Mutations in a minibinder against a nucleotidyltransferase domain protein

The target was the polymerase beta nucleotidyltransferase domain-containing protein from Lentisphaerae bacterium RIFOXYB12_FULL_65_16.

Target sequence: MAVSETAIAKSVEILRRCGATRVVLFGSARTDPRQARDLDLACAGLSPRAFLQTVGQLLDEVEVKVDLIDLSAPTPFSRFIEETGTVIYEQRNAPPRN

Starting binder sequence: QRRRREIRRELRELLREARRVYRRLRARGYYDGPQGRNIIRMYRTLRRRYRYLLARDDDDDDDEEEEEEEEQ

Predicted structure:
Amino acid sequence: MAVSETAIAKSVEILRRCGATRVVLFGSARTDPRQARDLDLACAGLSPRAFLQTVGQLLDEVEVKVDLIDLSAPTPFSRFIEETGTVIYEQRNAPPRN
Amino acid sequence: QRRRREIRRELRELLREARRVYRRLRARGYYDGPQGRNIIRMYRTLRRRYRYLLARDDDDDDDEEEEEEEEQ
């Protein structure tokens, strides 16, 4: 089953709803979407609890395999994602004040 | 003392959730790859912290150890 634009949109909505501040698309869904079977996403801004809840919701609600990577840890892989991926969602940095 | 007990309880809950998520990924065959390794690494880090907190207080509560014996 190929990755659809609907699956991407649903995944981003779940991530935003759970509190992610940035979502990065990488892997084959970015470079060859017609043939991608997995949706590779990375996210920032989630606590460990929120991250686990997000993975669970993706399993429940999205019909394709979503590989969700937490960007909180600076690893060579997360640096690679930051350098080569496409940011598809980013929350504004300045929250409303009183 | 209350803050340590609360932190320990939160870590225990996180460990249970991480195990549940990993089992769901494994059941779908999604565990072999970067996401699966990320979850396993997170679980091991949380478990190490939990055991450290138990060793500093009173370590009668070791139920989380059983999970390693089941996984191969």

All structures and outcomes described here were computed predictions, and none was confirmed by experiment.

Mutant 1. Once Val21Ser and Asn38Glu were made in the starting binder, the predicted interaction was undermined. Val21, in the binder's first helix, had packed against target Leu52 and Val55, while Asn38, in the second, grazed target Phe51 and Asp70. The mutant could not be placed reliably. Serine may have cost hydrophobic contact, or glutamate may have been repelled by Asp70. The starting design remained the incumbent.

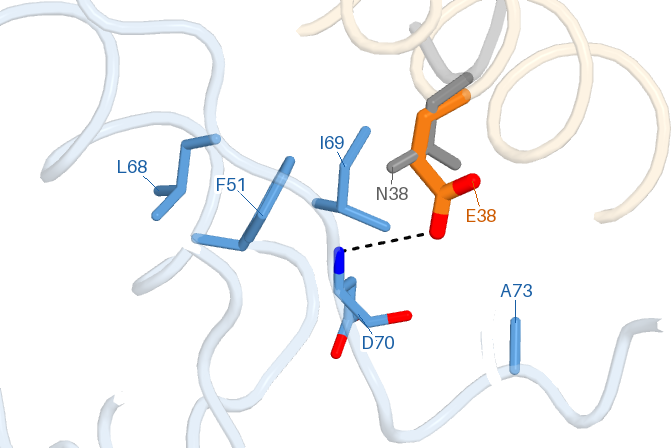
Asn38Glu near target Phe51, Leu68, Ile69 and Asp70, with the old side chain gray, the new one orange and target residues blue. Dashes in these pictures mark polar contacts in a single prediction; the text counts only contacts that most of the models share.

Mutant 2. Following Arg28Asn and Pro34Ser, predicted binding was reduced. Arg28, in the first helix, had hydrogen-bonded to the backbone of target Leu59, and Pro34, in the second, had rested on target Phe77. No dependable complex emerged, but asparagine was plausibly too short to preserve the bond, and serine offered less nonpolar surface. Neither was kept.

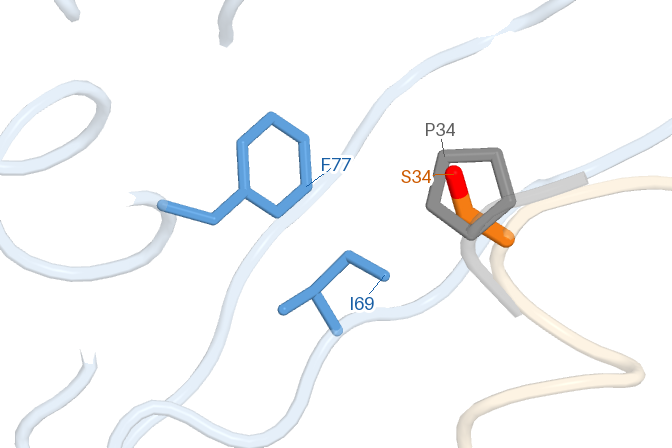
Pro34Ser, overlaid on the earlier pose, with target Ile69 and Phe77.

Mutant 3. Judged against the incumbent, Leu25Ile with Met42Val conferred diminished predicted binding and was set aside. Leu25 in the first helix had covered target Val55 and Leu59, and Met42 in the second had covered target Phe51 and Leu52. The new arrangement was uncertain. Both replacements were hydrophobic but branched next to the backbone, suggesting that shape, reach or helix stability mattered.

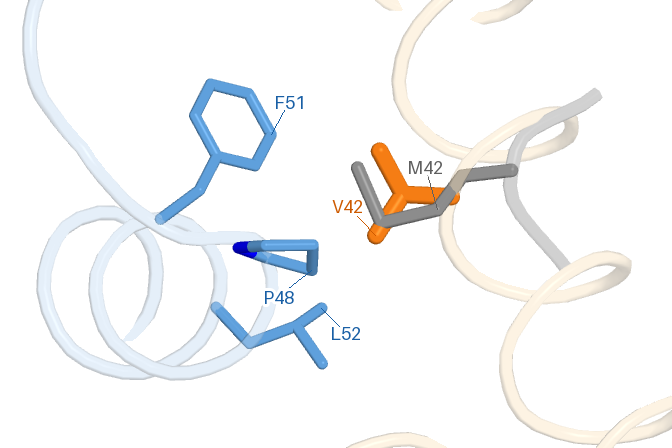
Met42Val beside target Pro48, Phe51 and Leu52.

Mutant 4. For Ala18Val with Arg24Gln, the computed change in binding was a decrease, and the incumbent stood. In the first helix, Ala18 had lain against target Leu52, while Arg24 formed a salt bridge with target Asp60 and a hydrogen bond to the Gly56 backbone. The mutant's contacts could not be assigned, although neutral glutamine could not have replaced the ion pair, and valine may have crowded Leu52.

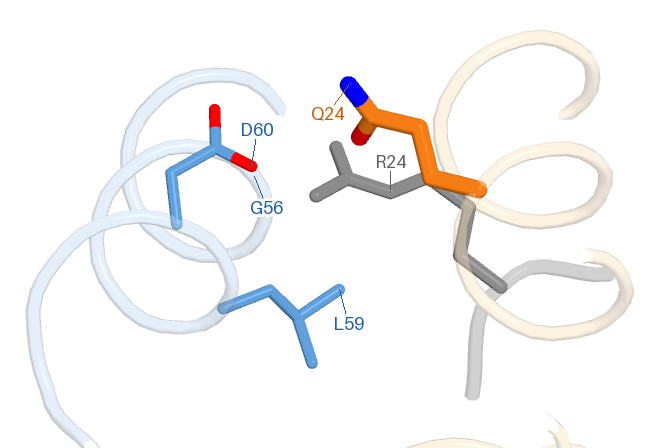
Arg24Gln with target Gly56, Leu59 and Asp60.

Mutant 5. Once Glu17Leu and Val21Ala were made in the first helix, the modelled interaction was strengthened. Glu17 had touched target Leu52; leucine lay against both Leu52 and Arg49. Ala21 scarcely reached target Leu52 and Val55, so the likelier benefit was the nonpolar surface at position 17, though neither mutation was tested alone. Binder Glu10 gained a salt bridge to target Arg49 and binder Leu14 met Pro48, while binder Ile39 left Phe51. This mutant became the incumbent.

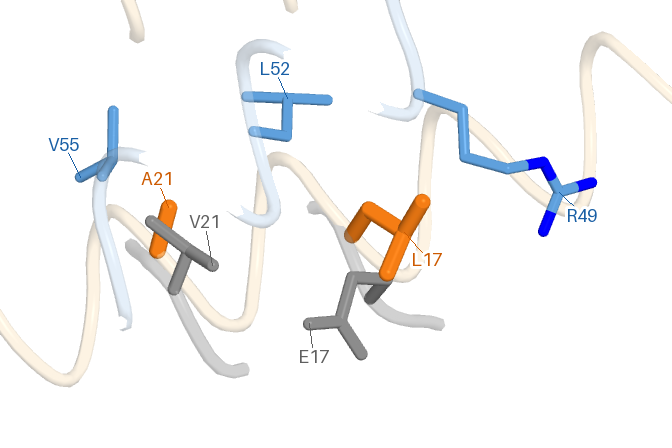
Glu17Leu and Val21Ala with target Arg49, Leu52 and Val55.

Mutant 6. Following Arg28Phe and Tyr30Trp, predicted binding was greatly reduced, and both were discarded. Arg28 had bonded to the backbone of target Leu59, and Tyr30, in the loop between the helices, had leaned on target Lys65. The mutant had no trustworthy placement. Phenylalanine lacked a side-chain hydrogen-bond donor, and tryptophan may have been too bulky for the loop.

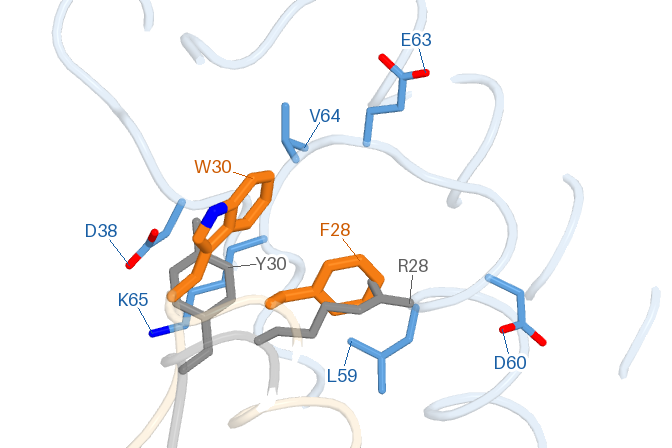
Arg28Phe and Tyr30Trp, overlaid on the earlier pose, near target Leu59, Asp60 and Lys65.

Mutant 7. Relative to the incumbent, Glu10Gly with Arg24Glu conferred much weaker predicted binding and was rejected. Both first-helix residues had formed salt bridges, Glu10 with target Arg49 and Arg24 with target Asp60. Although the new geometry was unresolved, the pair removed both partners, probably set an acid against Asp60, and may have loosened the helix through glycine.

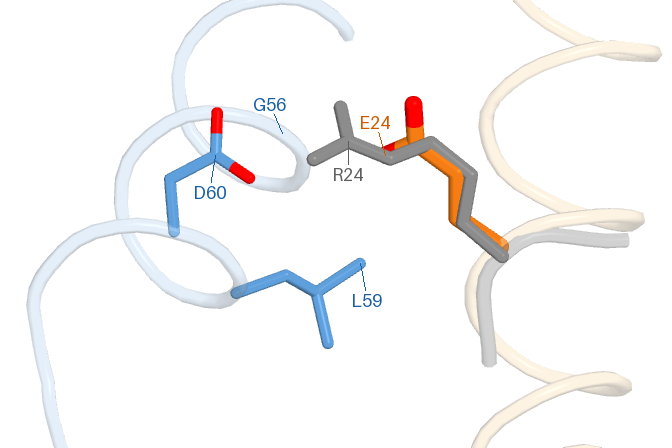
Arg24Glu with target Gly56, Leu59 and Asp60.

Mutant 8. For Ala21Ile with Pro34Arg, the computed change in binding was a large increase. Isoleucine restored the packing on target Leu52 and Val55 that alanine had barely supplied. Pro34 had by now rested on target Asp67; arginine instead lay along target Ile69 and Phe77 and formed a salt bridge with Asp40. Either gain could have outweighed the loss of binder Glu10's salt bridge and binder Gln35's bond to the target Val66 backbone. Both mutations were carried forward.

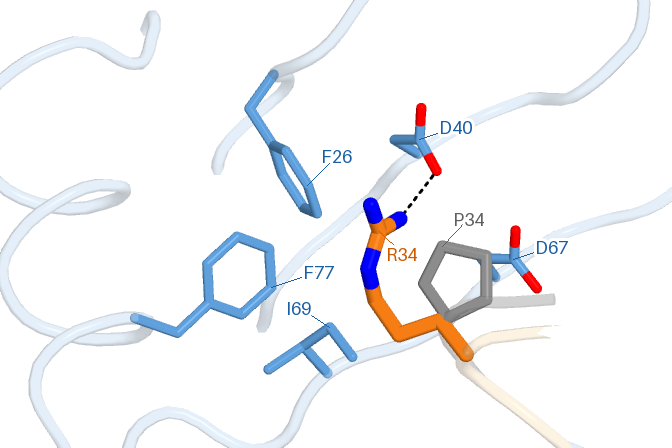
Pro34Arg among target Phe26, Asp40, Asp67, Ile69 and Phe77.

Mutant 9. Once Gln35Lys and Met42Val were made in the second helix, the predicted interaction was severely undermined. Gln35 had packed against target Asp67 and Leu68 and bonded to the Leu68 backbone, while Met42 spanned target Pro48, Phe51 and Leu52. No reliable structure resulted. Lysine may have suited the strand poorly, and valine, as in mutant 3, may have lacked reach. The incumbent stood.

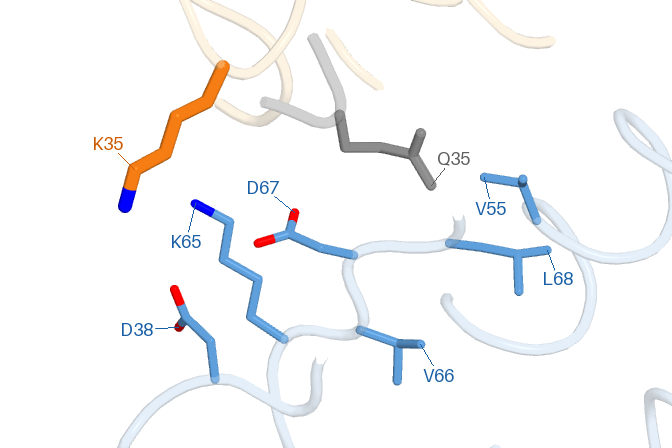
Gln35Lys, overlaid on the earlier pose, near target Lys65, Val66, Asp67 and Leu68.

Mutant 10. Following Arg28Gln and Met42Phe, modelled binding was sharply reduced, and neither was retained. Gln28 only brushed target Leu59, without arginine's bond to its backbone. Phe42 kept contact with target Pro48 and Leu52 but lost Phe51, perhaps because a rigid ring could not follow the surface as methionine had.

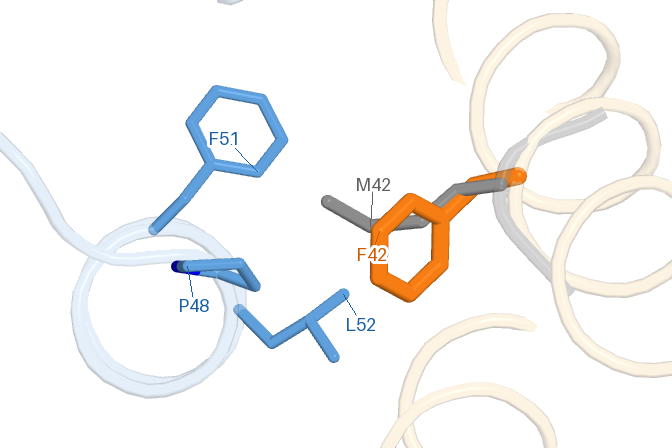
Met42Phe beside target Pro48, Phe51 and Leu52.

Mutant 11. Judged against the incumbent, Arg20Ile with Gln35Thr conferred improved predicted binding, and both were adopted. Position 20, in the first helix, made no steady target contact before or after. Thr35 kept the bond to the target Leu68 backbone, packed against Val55, and bonded to Asp67, partly through its own backbone. Binder Arg34 also gained packing and a backbone bond with Asp67, and binder Leu25 met Val55. The shorter side chain may have let the second helix settle against the target strand.

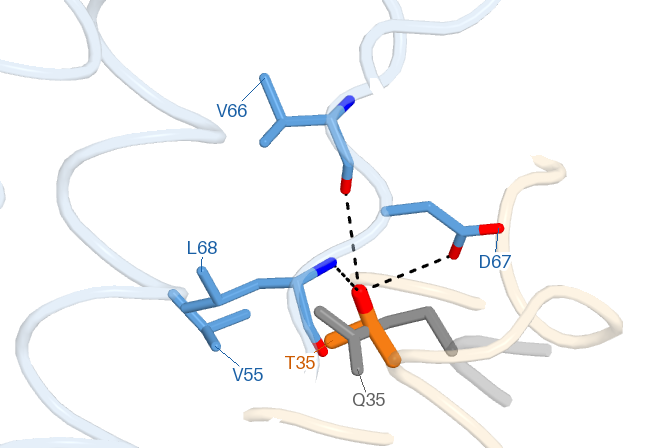
Gln35Thr with target Val55, Val66, Asp67 and Leu68.

Mutant 12. For Arg24Asn with Thr35Met, the predicted change in binding was a large decrease, and the pair was dropped. Arg24 had bonded to target Gly56 and Asp60, and Thr35 to target Asp67 and Leu68. The mutant's position was indeterminate, but losing arginine's charge and threonine's hydroxyl probably weakened a polar anchor on each helix.

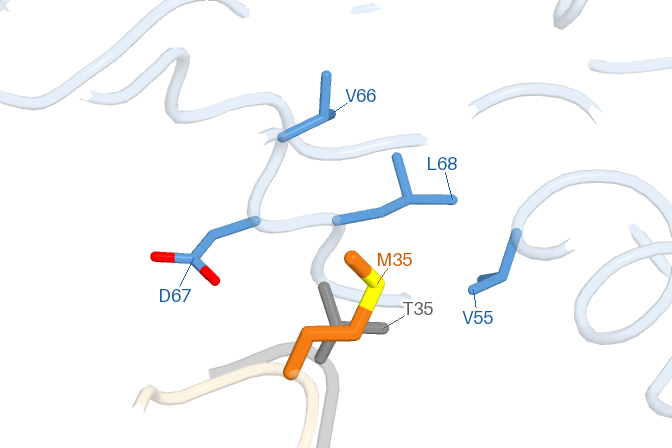
Thr35Met with target Val55, Val66, Asp67 and Leu68.

Mutant 13. Once Tyr31Ala and Asn38Thr were made, the computed interaction was strengthened, giving a new incumbent. Loop position 31 had no steady target contact in either form. Thr38 lay against target Phe51, as Asn38 had by then, and binder Thr35 lost one hydrogen bond to Asp67. Threonine's methyl group may have suited the aromatic ring, but the contacts did not explain the gain.

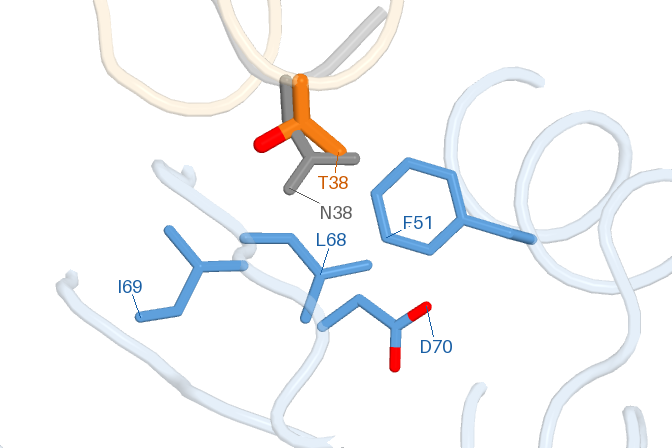
Asn38Thr near target Phe51, Leu68, Ile69 and Asp70.

Mutant 14. Following Thr35Trp and Thr38Leu, predicted binding was greatly reduced. Trp35 spread over target Val55, Val66, Asp67 and Leu68 but made none of threonine's hydrogen bonds. Leu38 left target Phe51 and only grazed Ile69. Binder Arg34 lost its backbone bond to Asp67 and its packing on Ile69, and binder Leu25 lost Val55. The large ring may have wedged the surfaces apart. Both threonines stayed.

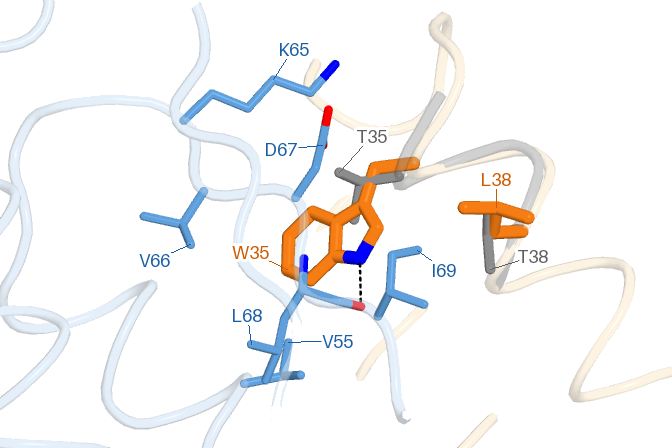
Thr35Trp and Thr38Leu, with the old binder overlaid on the new pose, near target Val55 and Lys65 through Ile69.

Mutant 15. Compared with the incumbent, Thr38Leu with Met42Leu conferred essentially no change in predicted binding and was not adopted. Leu38 kept target Phe51 and added Ile69, while Leu42 kept target Pro48 and Leu52 but lost Phe51. Binder Leu25 lost Val55, and binder Thr35 its bond to the Val66 backbone. Gains and losses may have cancelled. Tolerance of Leu38 here pointed to tryptophan as the likelier problem in mutant 14.

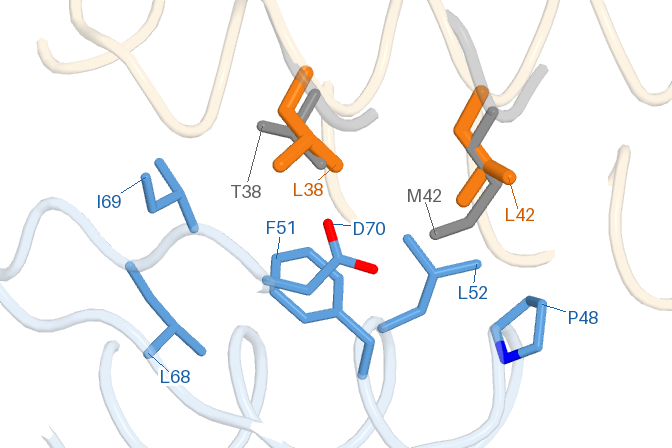
Thr38Leu and Met42Leu with target Pro48, Phe51, Leu52 and Ile69.

Mutant 16. For Leu14Trp with Gly33Lys, the computed change in binding was a large decrease. In the first helix, Leu14 had touched target Arg49; tryptophan added Pro48 and Leu52 and bonded to the Pro48 backbone. However, binder Glu13 lost its salt bridge to Arg49, and binder Met42 lost Leu52. In the loop, where glycine had made little contact, Lys33 paired with target Asp38 but lay against the like-charged Lys65. Displaced neighbours or repulsion may have outweighed the additions, and neither mutation was kept.

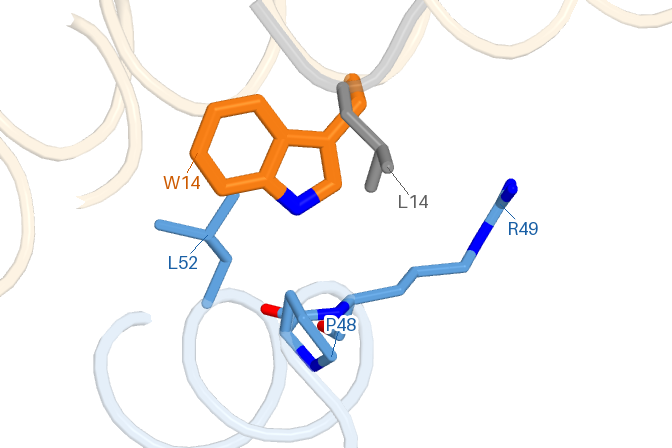
Leu14Trp beside target Pro48, Arg49 and Leu52.

Mutant 17. Once Glu10Met and Leu25Phe were made, the modelled interaction was severely undermined, and the incumbent stood. Glu10 had only skimmed target Arg49, and methionine found no steady partner. Phe25 covered target Val55 and Leu59 as leucine had, while binder Arg34 and Thr35 gained polar contacts with Asp67. These contacts did not account for the decline; strain from the larger ring was one possibility.

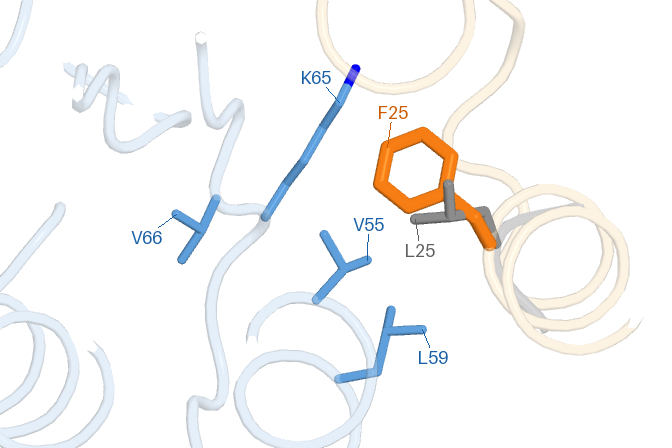
Leu25Phe with target Val55, Leu59, Lys65 and Val66.

Mutant 18. Following Ala18Val and Gly33Arg, predicted binding was greatly reduced, and both were discarded. Val18 touched target Leu52 as alanine had. Arg33 formed salt bridges with target Asp38 and Asp67 but pressed against the positive Lys65. As in mutant 16, binder Thr35 exchanged its bond to the Val66 backbone for one to Asp67. Repulsion or loss of glycine's flexibility could have explained both results, although Ala18Val had also appeared in the unfavourable mutant 4.

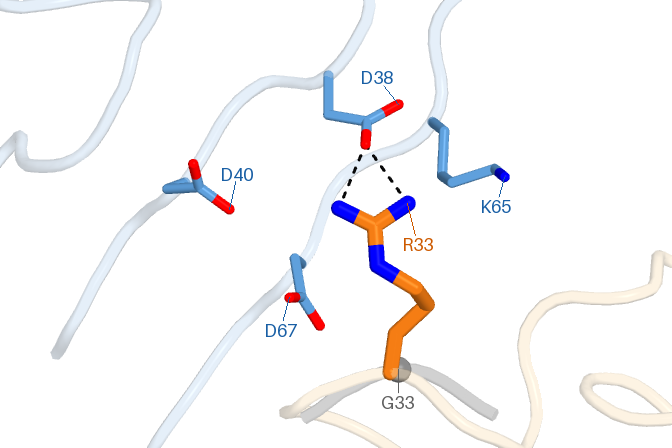
Gly33Arg among target Asp38, Asp40, Lys65 and Asp67.

The best design overall was mutant 13, which had a confidently modelled interface and was predicted to bind far better than the starting binder. It carried Glu17Leu, Arg20Ile, Val21Ile, Tyr31Ala, Pro34Arg, Gln35Thr and Asn38Thr.

Final binder sequence: QRRRREIRRELRELLRLARIIYRRLRARGYADGRTGRTIIRMYRTLRRRYRYLLARDDDDDDDEEEEEEEEQ

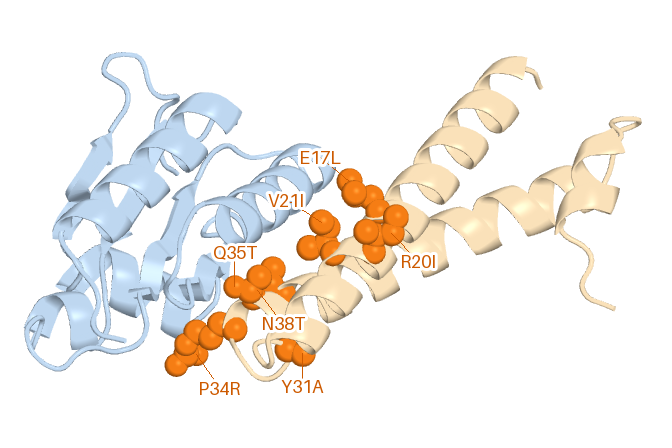
The final complex, with the target pale blue, the binder pale orange and side chains that differ from the start as orange spheres.

The predictions favoured a binder that covered the target's helical patch of Phe51, Leu52, Val55 and Leu59 with aliphatic side chains. Binder Leu17, Ala18, Ile21 and Leu25 supplied these from one helix, and Ile39 and Met42, assisted by Thr38, from the other. Around this core, the favoured designs kept binder Glu13 and Leu14 at target Arg49, Tyr30 against Leu59 and Lys65, and long arginines at positions 24 and 28 to reach Asp60 and the target backbone. Along the target strand from Val66 to Ile69, they had a small hydrogen-bonding threonine at binder position 35 and an arginine at 34 that extended to target Phe26 and Phe77.

Because mutations came in pairs, each preference remained an inference. The predictions disfavoured mutants that replaced binder Arg24 or Arg28, put valine at 18 or 42, introduced aromatic bulk at 14, 25, 35 or 42, or exchanged Gly33 for a positive residue beside target Lys65. On the whole, they favoured a close fit with intact hydrogen bonds to the target backbone over extra contacts from bulkier side chains.